A leucine on a helix of the target, a class IC di-heme cytochrome c from Betaproteobacteria, lay against five side chains of the starting design, a minibinder of 77 residues.

Target sequence: MIRRFVVAAAALFAVAAQAVEDQALMQRGEEQVMGKCFLCHGATGDSSSPLYPKLAGQNEAYLLKQLRNFKSGERESSDMRKIVADMDDNDMRAAAHYFSHQEPSRGKSAYGEMRAIGEQIYKQGNAAKGLTPCRECHGETGTGSDVLPRIAGQHTLYIETQLTLFEERKRTNDNALMQDIAKRLTTDEIRAVAEFLRAL

Starting binder sequence: MELEEFVDELLEVLEERGKEEAKEYVEDNADEVFPPENAPDLEVLEAFVDELAEYLELGGSKEHAKEQLIEILEEHV

The two are predicted to dock like this:
Amino acid sequence: MIRRFVVAAAALFAVAAQAVEDQALMQRGEEQVMGKCFLCHGATGDSSSPLYPKLAGQNEAYLLKQLRNFKSGERESSDMRKIVADMDDNDMRAAAHYFSHQEPSRGKSAYGEMRAIGEQIYKQGNAAKGLTPCRECHGETGTGSDVLPRIAGQHTLYIETQLTLFEERKRTNDNALMQDIAKRLTTDEIRAVAEFLRAL
Amino acid sequence: MELEEFVDELLEVLEERGKEEAKEYVEDNADEVFPPENAPDLEVLEAFVDELAEYLELGGSKEHAKEQLIEILEEHV
Repeated sequence: MIRRFVVAAAALFAVAAQAVEDQALMQRGEEQVMGKCFLCHGATGDSSSPLYPKLAGQNEAYLLKQLRNFKSGERESSDMRKIVADMDDNDMRAAAHYFSHQEPSRGKSAYGEMRAIGEQIYKQGNAAKGLTPCRECHGETGTGSDVLPRIAGQHTLYIETQLTLFEERKRTNDNALMQDIAKRLTTDEIRAVAEFLRAL
Repeated sequence: MELEEFVDELLEVLEERGKEEAKEYVEDNADEVFPPENAPDLEVLEAFVDELAEYLELGGSKEHAKEQLIEILEEHV
């Protein structure tokens, strides 16, 4: 009887301690976001502007990698470099944790040929060009995993811009994988994929 | 019109009359603040109104919102 109470009490204490740690990390993340992220990305990561990516529901490991890569210069952005300059690694982990727990949203997409072309590329790729289906890495519904980003629901301009930067080697923090993909797409195909992804 | 005055009035309109009225304020007054060759796109300014509205609704500080908006916009004047 006494051993069962001790084991149960220890388990409840561990659950309570974990909840306190999770709440503290979430609060620190919220402080970072409300202090320096909200105007561009939104206080919940549901950016209203196509110039700034949506971050709500993005994979935590991906977000943390990007923050570190902006700070190290492995990913170039004068705006984000200014933001991360004063963030330590715990601030970056907290911001990534906060955004990853926010509810993602979908954009609206027009019906039509452009979306159908984008869906074909996403799901089937193009064997004649050696283009692997996007879903094999980014998942059936564009949610990614770990350091592979969620791309579902993202602004079309952001998708188009990032694929162009990978192709031109102006963004290079992809271990060359996205450059290889982007090189096999025309500008119209990039726009088509971005249109499909916005509504996904 | 000076940038600080624009931001003060925008935040006052947003707080007292809501984000649609604040967007109308931006539409009516941005050309008196920003030179045409350096003006932010109107859609970007209206997106900032949406983000400011959410920030304030979540308990954000009006003074901090002003500081952040001025910092982003000052390169455009």

The binder's third and fourth helices met this leucine, target L39, and the third also ran along the target loop from G42 to Y52. All structures, and every judgment of whether binding rose, fell or held, were computed rather than measured. Each variant was made from the best design so far, and replacements were carried forward only where stated.

## A65Y

Binder A65, in helix 4, only grazed target F38. Far weaker binding was computed for A65Y. The variant could not be placed reliably on the target, possibly because there was no room for a tyrosine ring.

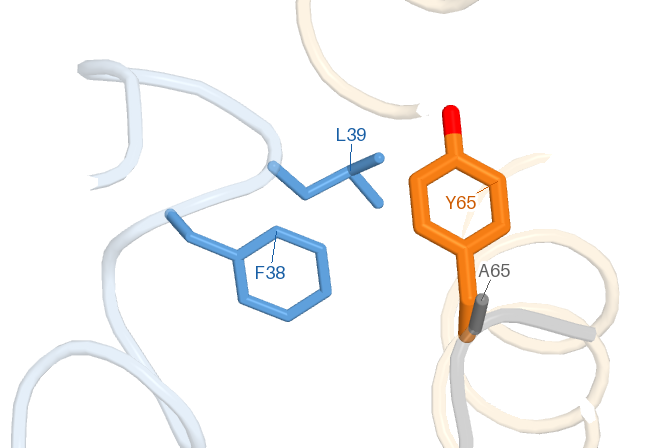
A65Y beside target F38 and L39, with the old side chain gray, the new one orange and target residues blue. The close-ups each come from a single predicted structure, whose polar contacts are dashed; only those that persist from model to model count as bonds in the text.

## Q68S/L69W

In binder helix 4, Q68 rested on target F38 and L69 on target L39. In predicted binding, the Q68S/L69W variant underperformed the starting design. Both new residues kept those partners, and binder H64 gained a hydrogen bond to the backbone of target M34. The contacts did not explain the loss, and neither replacement could be blamed alone.

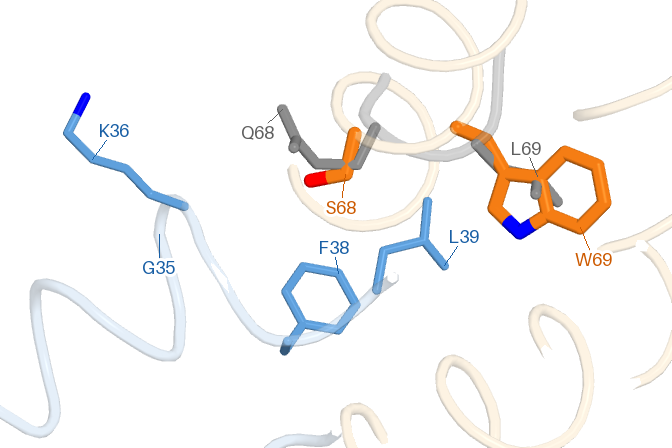
Q68S/L69W with target G35, K36, F38 and L39.

## E51L

Binder E51, in helix 3, lay against target L39 and hydrogen-bonded to the backbone and side chain of target S48. Predicted affinity for the E51L variant went down. Leucine still touched L39 but could not form those bonds, a likely cost despite a new bond from the backbone of binder A47 to S48. Binder F48 also lost contact with target Y52.

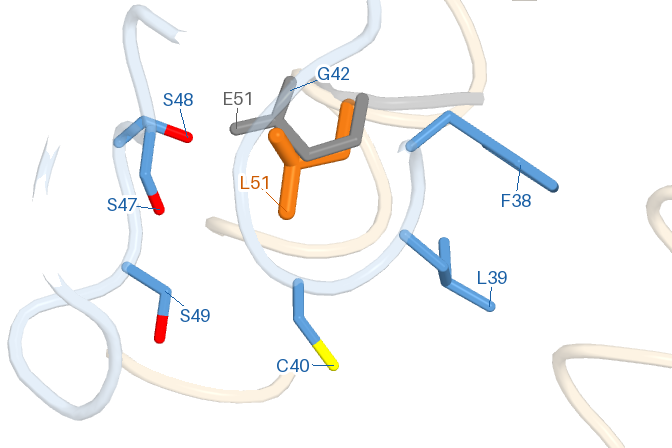
E51L with target L39, S48 and their neighbours.

## H64N

Binder H64, in helix 4, touched target G35 and hydrogen-bonded to its backbone. H64N was expected to leave binding about as it was. Asparagine bonded to the backbones of target M34 and G35, as did binder Y55 and Q68 respectively, while binder E54 lost its bond to target A43. Gains and losses may have cancelled.

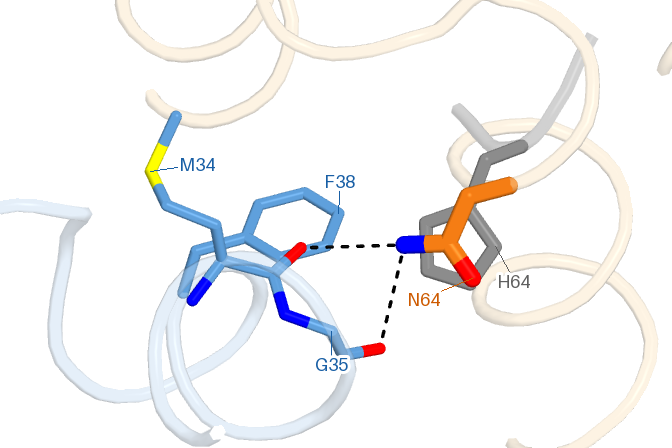
H64N with target M34, G35 and F38.

## L69V

Binder L69 was among the side chains surrounding target L39. Adding L69V to the binder made little difference to modelled binding. Valine still reached L39, suggesting that a smaller hydrophobic residue sufficed, and binder E43 picked up a contact with target P50.

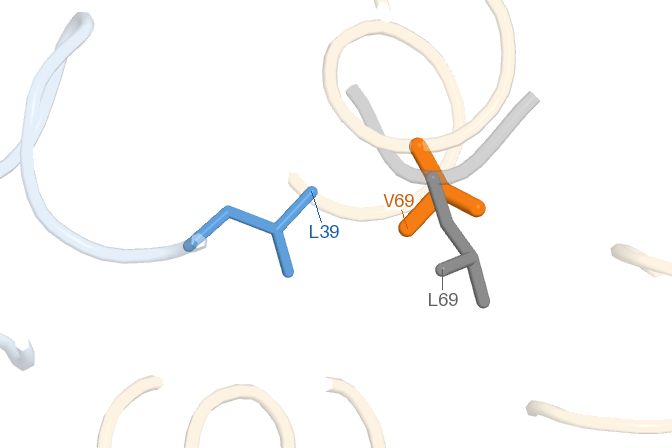
L69V with target L39.

## A65L

A65L put leucine in place of the binder alanine at the fringe of target F38. Computed binding was far weaker. As with tyrosine, no dependable bound arrangement emerged, which suggested a problem of bulk rather than of aromatic character.

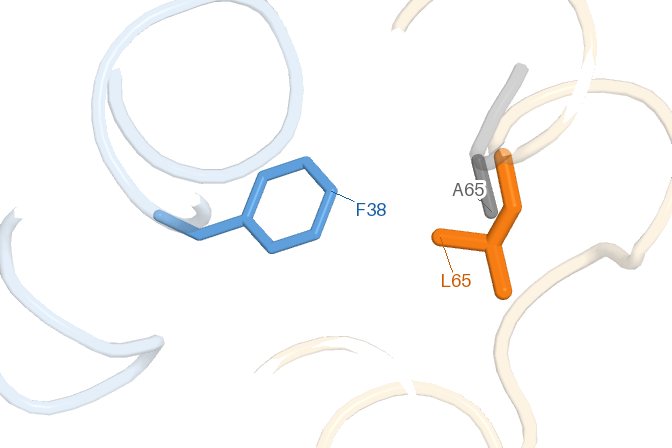
A65L with target F38.

## A47G/E51N

In binder helix 3, A47 lay against target S48 and S49, while E51 touched target L39 and bonded to S48. The A47G/E51N variant far outperformed the starting design in predicted binding and became the best design so far.

Glycine scarcely met the serines, but asparagine hydrogen-bonded to the backbones of target L39, C40 and S48 and nestled against L39 and G42. Binder E43, F48 and D50 gained contacts with target P50, C40 and S48, respectively. A short amide that both donates and accepts hydrogen bonds plausibly suited this stretch of backbone, and glycine may have allowed a closer approach, but the two contributions were not separated.

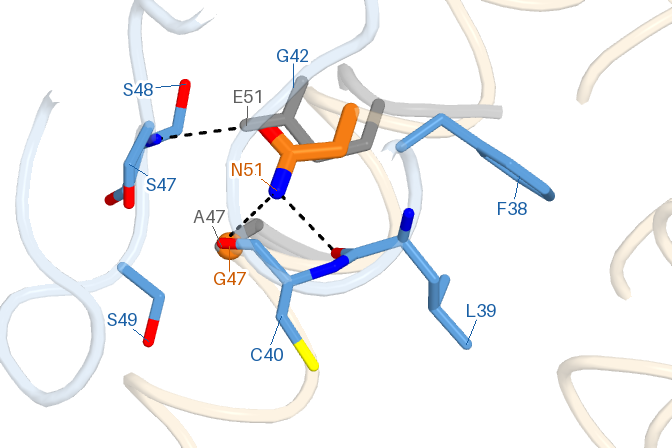
A47G/E51N with target L39, C40, G42, S48 and S49.

## L58D

Binder L58, in helix 3, made only glancing contact with target M34, A43 and T44. Predicted affinity for the L58D variant fell sharply. Aspartate brushed A43 alone, too small a change in contacts to explain the result. The cost of partly burying a charge, or aspartate's low helix propensity, may have been responsible.

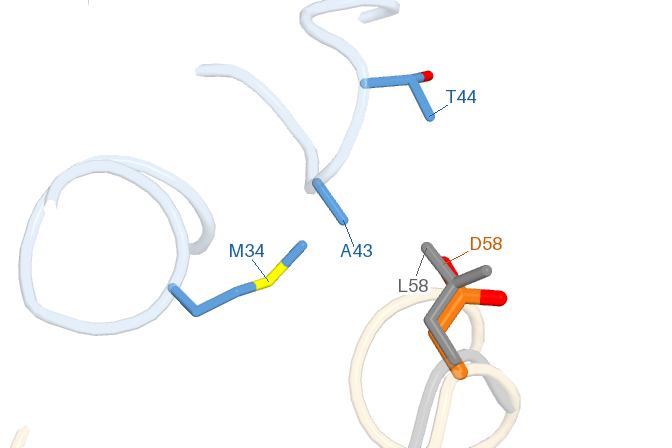
L58D with target M34, A43 and T44.

## F48H

Binder F48, in helix 3, pressed against target L39, C40 and Y52. F48H was expected to weaken binding. Histidine kept all three contacts and added a hydrogen bond to the L39 backbone, so this patch seemed to favor a hydrophobic ring over an extra polar interaction.

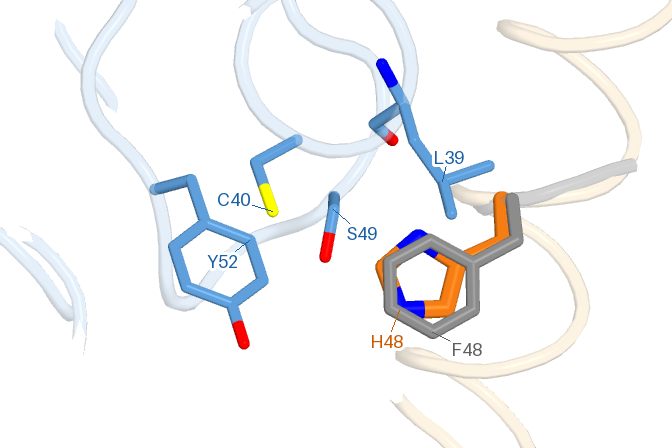
F48H with target L39, C40, S49 and Y52.

## A65L in the A47G/E51N background

Binder A65 still only skimmed target F38. Adding A65L to this binder was predicted to make binding much weaker. Leucine settled against F38, but binder N51 lost its bonds to the backbones of target C40 and S48. The added bulk probably shifted the binder, disturbing contacts on its neighbouring helix.

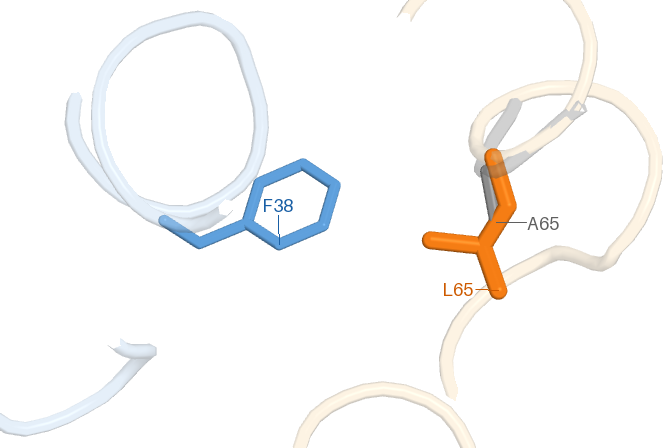
A65L with target F38.

## D50T/I72V

Binder D50, in helix 3, touched target S48, and binder I72, in helix 4, touched target L39. Essentially unaltered binding was computed for D50T/I72V. Threonine and valine preserved those contacts, suggesting that neither the charge nor the extra methyl group was essential, although opposing effects could not be excluded.

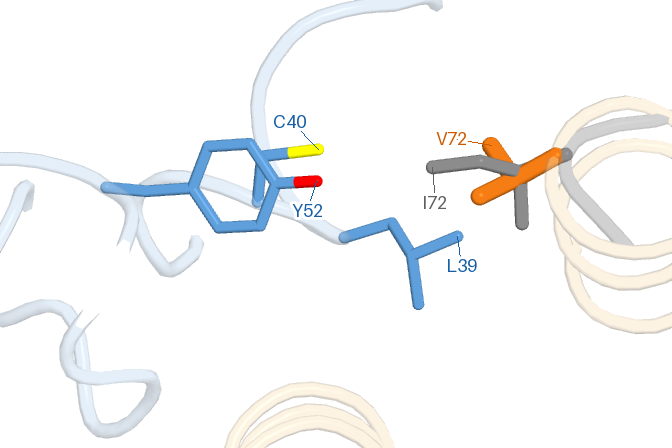
I72V with target L39, C40 and Y52.

## E54D

Binder E54, in helix 3, lay against target A43 and hydrogen-bonded to its backbone and to target T44. The E54D variant underperformed the best design so far in modelled binding. Aspartate held no lasting contact with the target. It carried the same charge but, one methylene shorter, apparently could not reach the loop.

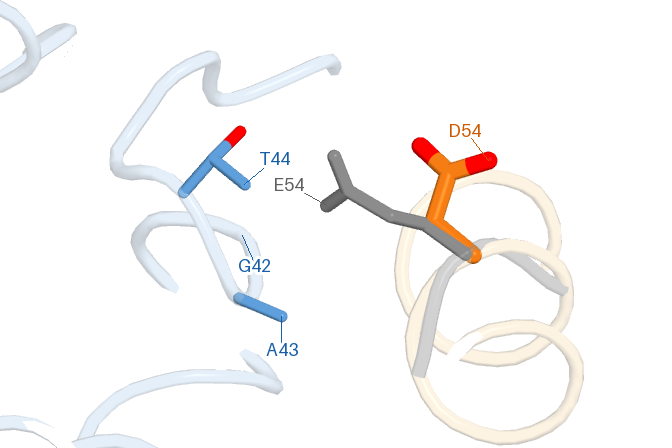
E54D with target G42, A43 and T44.

## E43D/F48M

In binder helix 3, E43 met target P50, while F48 covered target L39, C40 and Y52. Predicted affinity for the E43D/F48M variant dropped. Aspartate retained P50, and the backbone of binder V44 gained a bond to target S49, but methionine reached only L39 and Y52. Loss of the ring was a plausible cause, though the pairing left this uncertain.

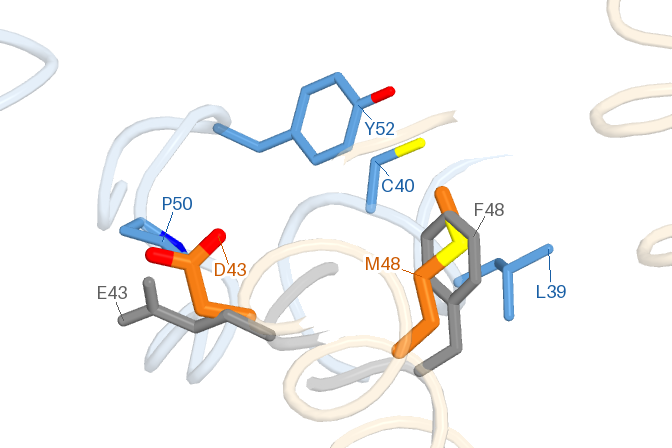
E43D/F48M with target L39, C40, P50 and Y52.

## Q68K

Binder Q68 leaned on target F38. Q68K was expected to improve binding, and it was carried forward. Lysine touched the same residue, so the contacts offered no explanation. Its long hydrocarbon stem and positive charge may have suited the aromatic ring.

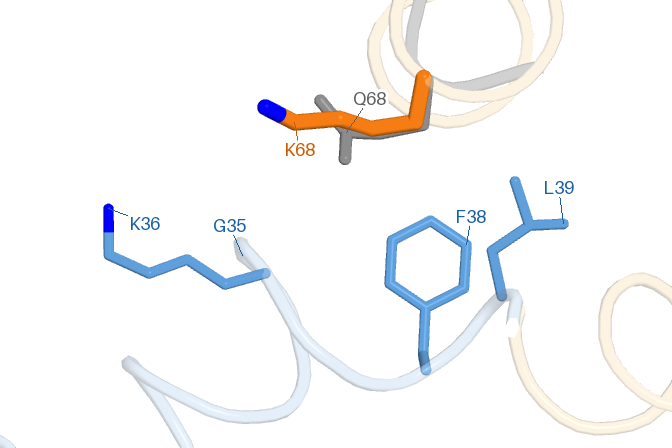
Q68K with target G35, K36, F38 and L39.

## I72K

Binder I72 touched only target L39. Adding I72K was predicted to make binding tighter, and this variant became the best design so far. Lysine lay along target L39 and C40, hydrogen-bonded to target Y52 and formed a salt bridge with target D79. Its stem apparently preserved the hydrophobic contact while its amine reached new polar partners.

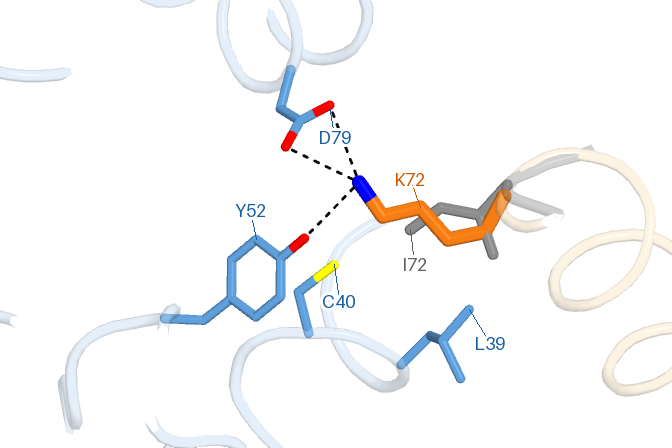
I72K with target L39, C40, Y52 and D79.

## F48N

Binder F48 now contacted target L39, C40, S49 and Y52. Much weaker binding was computed for F48N. Asparagine touched only L39 and bonded to its backbone. As with histidine, a hydrogen bond seemed a poor exchange for a broad nonpolar surface.

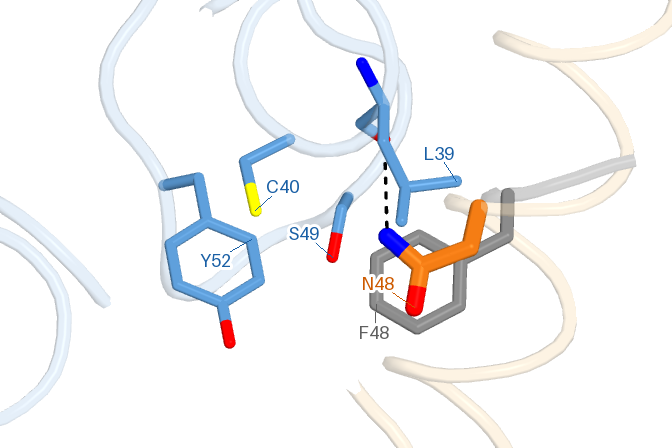
F48N with target L39, C40, S49 and Y52.

## V44I

Binder V44, in helix 3, sat against target P50 and L51. The V44I variant's predicted binding paralleled that of the best design so far. Isoleucine met the same pair, while binder F48 lost touch with target S49. The extra carbon appeared to add little.

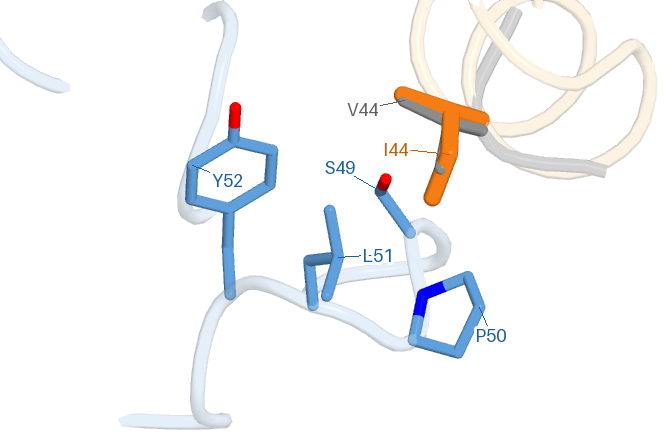
V44I with target S49, P50, L51 and Y52.

## N51I

Binder N51 bonded to the backbones of target L39, C40 and S48 and touched target L39 and G42. Predicted affinity for the N51I variant fell steeply. Isoleucine lay against target F38, L39 and G42 without any of those bonds, and binder F48 and E54 each lost contacts. New hydrogen bonds from binder G47 and Y55 seemingly could not compensate, supporting a specific role for the amide.

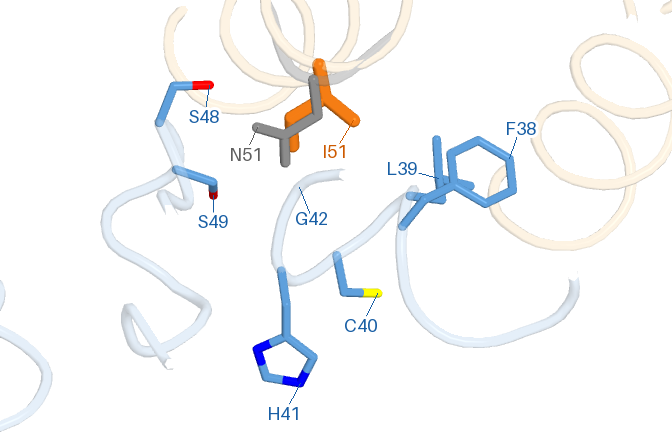
N51I with target F38, L39, C40, G42 and S48.

## What the target favored

The best design overall was A47G/E51N/Q68K/I72K. Its interface was modelled with confidence, and its predicted binding far exceeded that of the start.

Final binder sequence: MELEEFVDELLEVLEERGKEEAKEYVEDNADEVFPPENAPDLEVLEGFVDNLAEYLELGGSKEHAKEKLIEKLEEHV

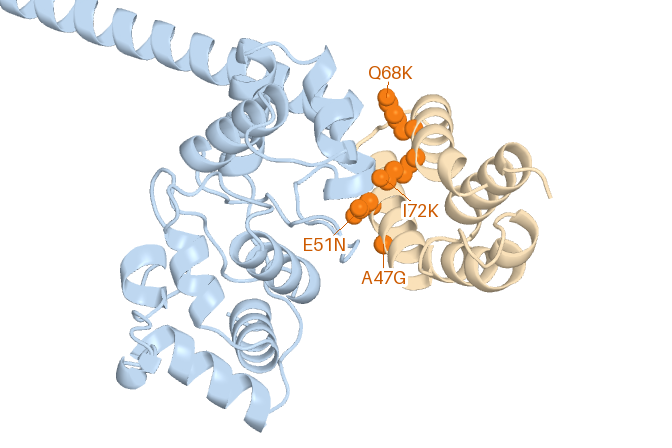
The final complex, with the target pale blue, the binder pale orange and side chains that differ from the start as orange spheres.

The predictions favored a binder that surrounded target L39 with nonpolar surface while hydrogen-bonding to the adjacent backbone. On binder helix 3, this meant phenylalanine at 48, asparagine at 51 (introduced with glycine at 47) and the reach of glutamate at 54. On helix 4, lysine was preferred at 68, against target F38, and at 72, within range of target Y52 and D79. Binder L52 and Y55 also lined the interface but were never varied, while positions 44 and 69 tolerated conservative hydrophobic replacements.

The predictions disfavored bulky residues at binder position 65, aspartate at 54 or 58, polar residues at 48 and aliphatic residues at 51. They suggested that an added hydrogen bond is not worth pursuing when it sacrifices a well-fitted hydrophobic contact.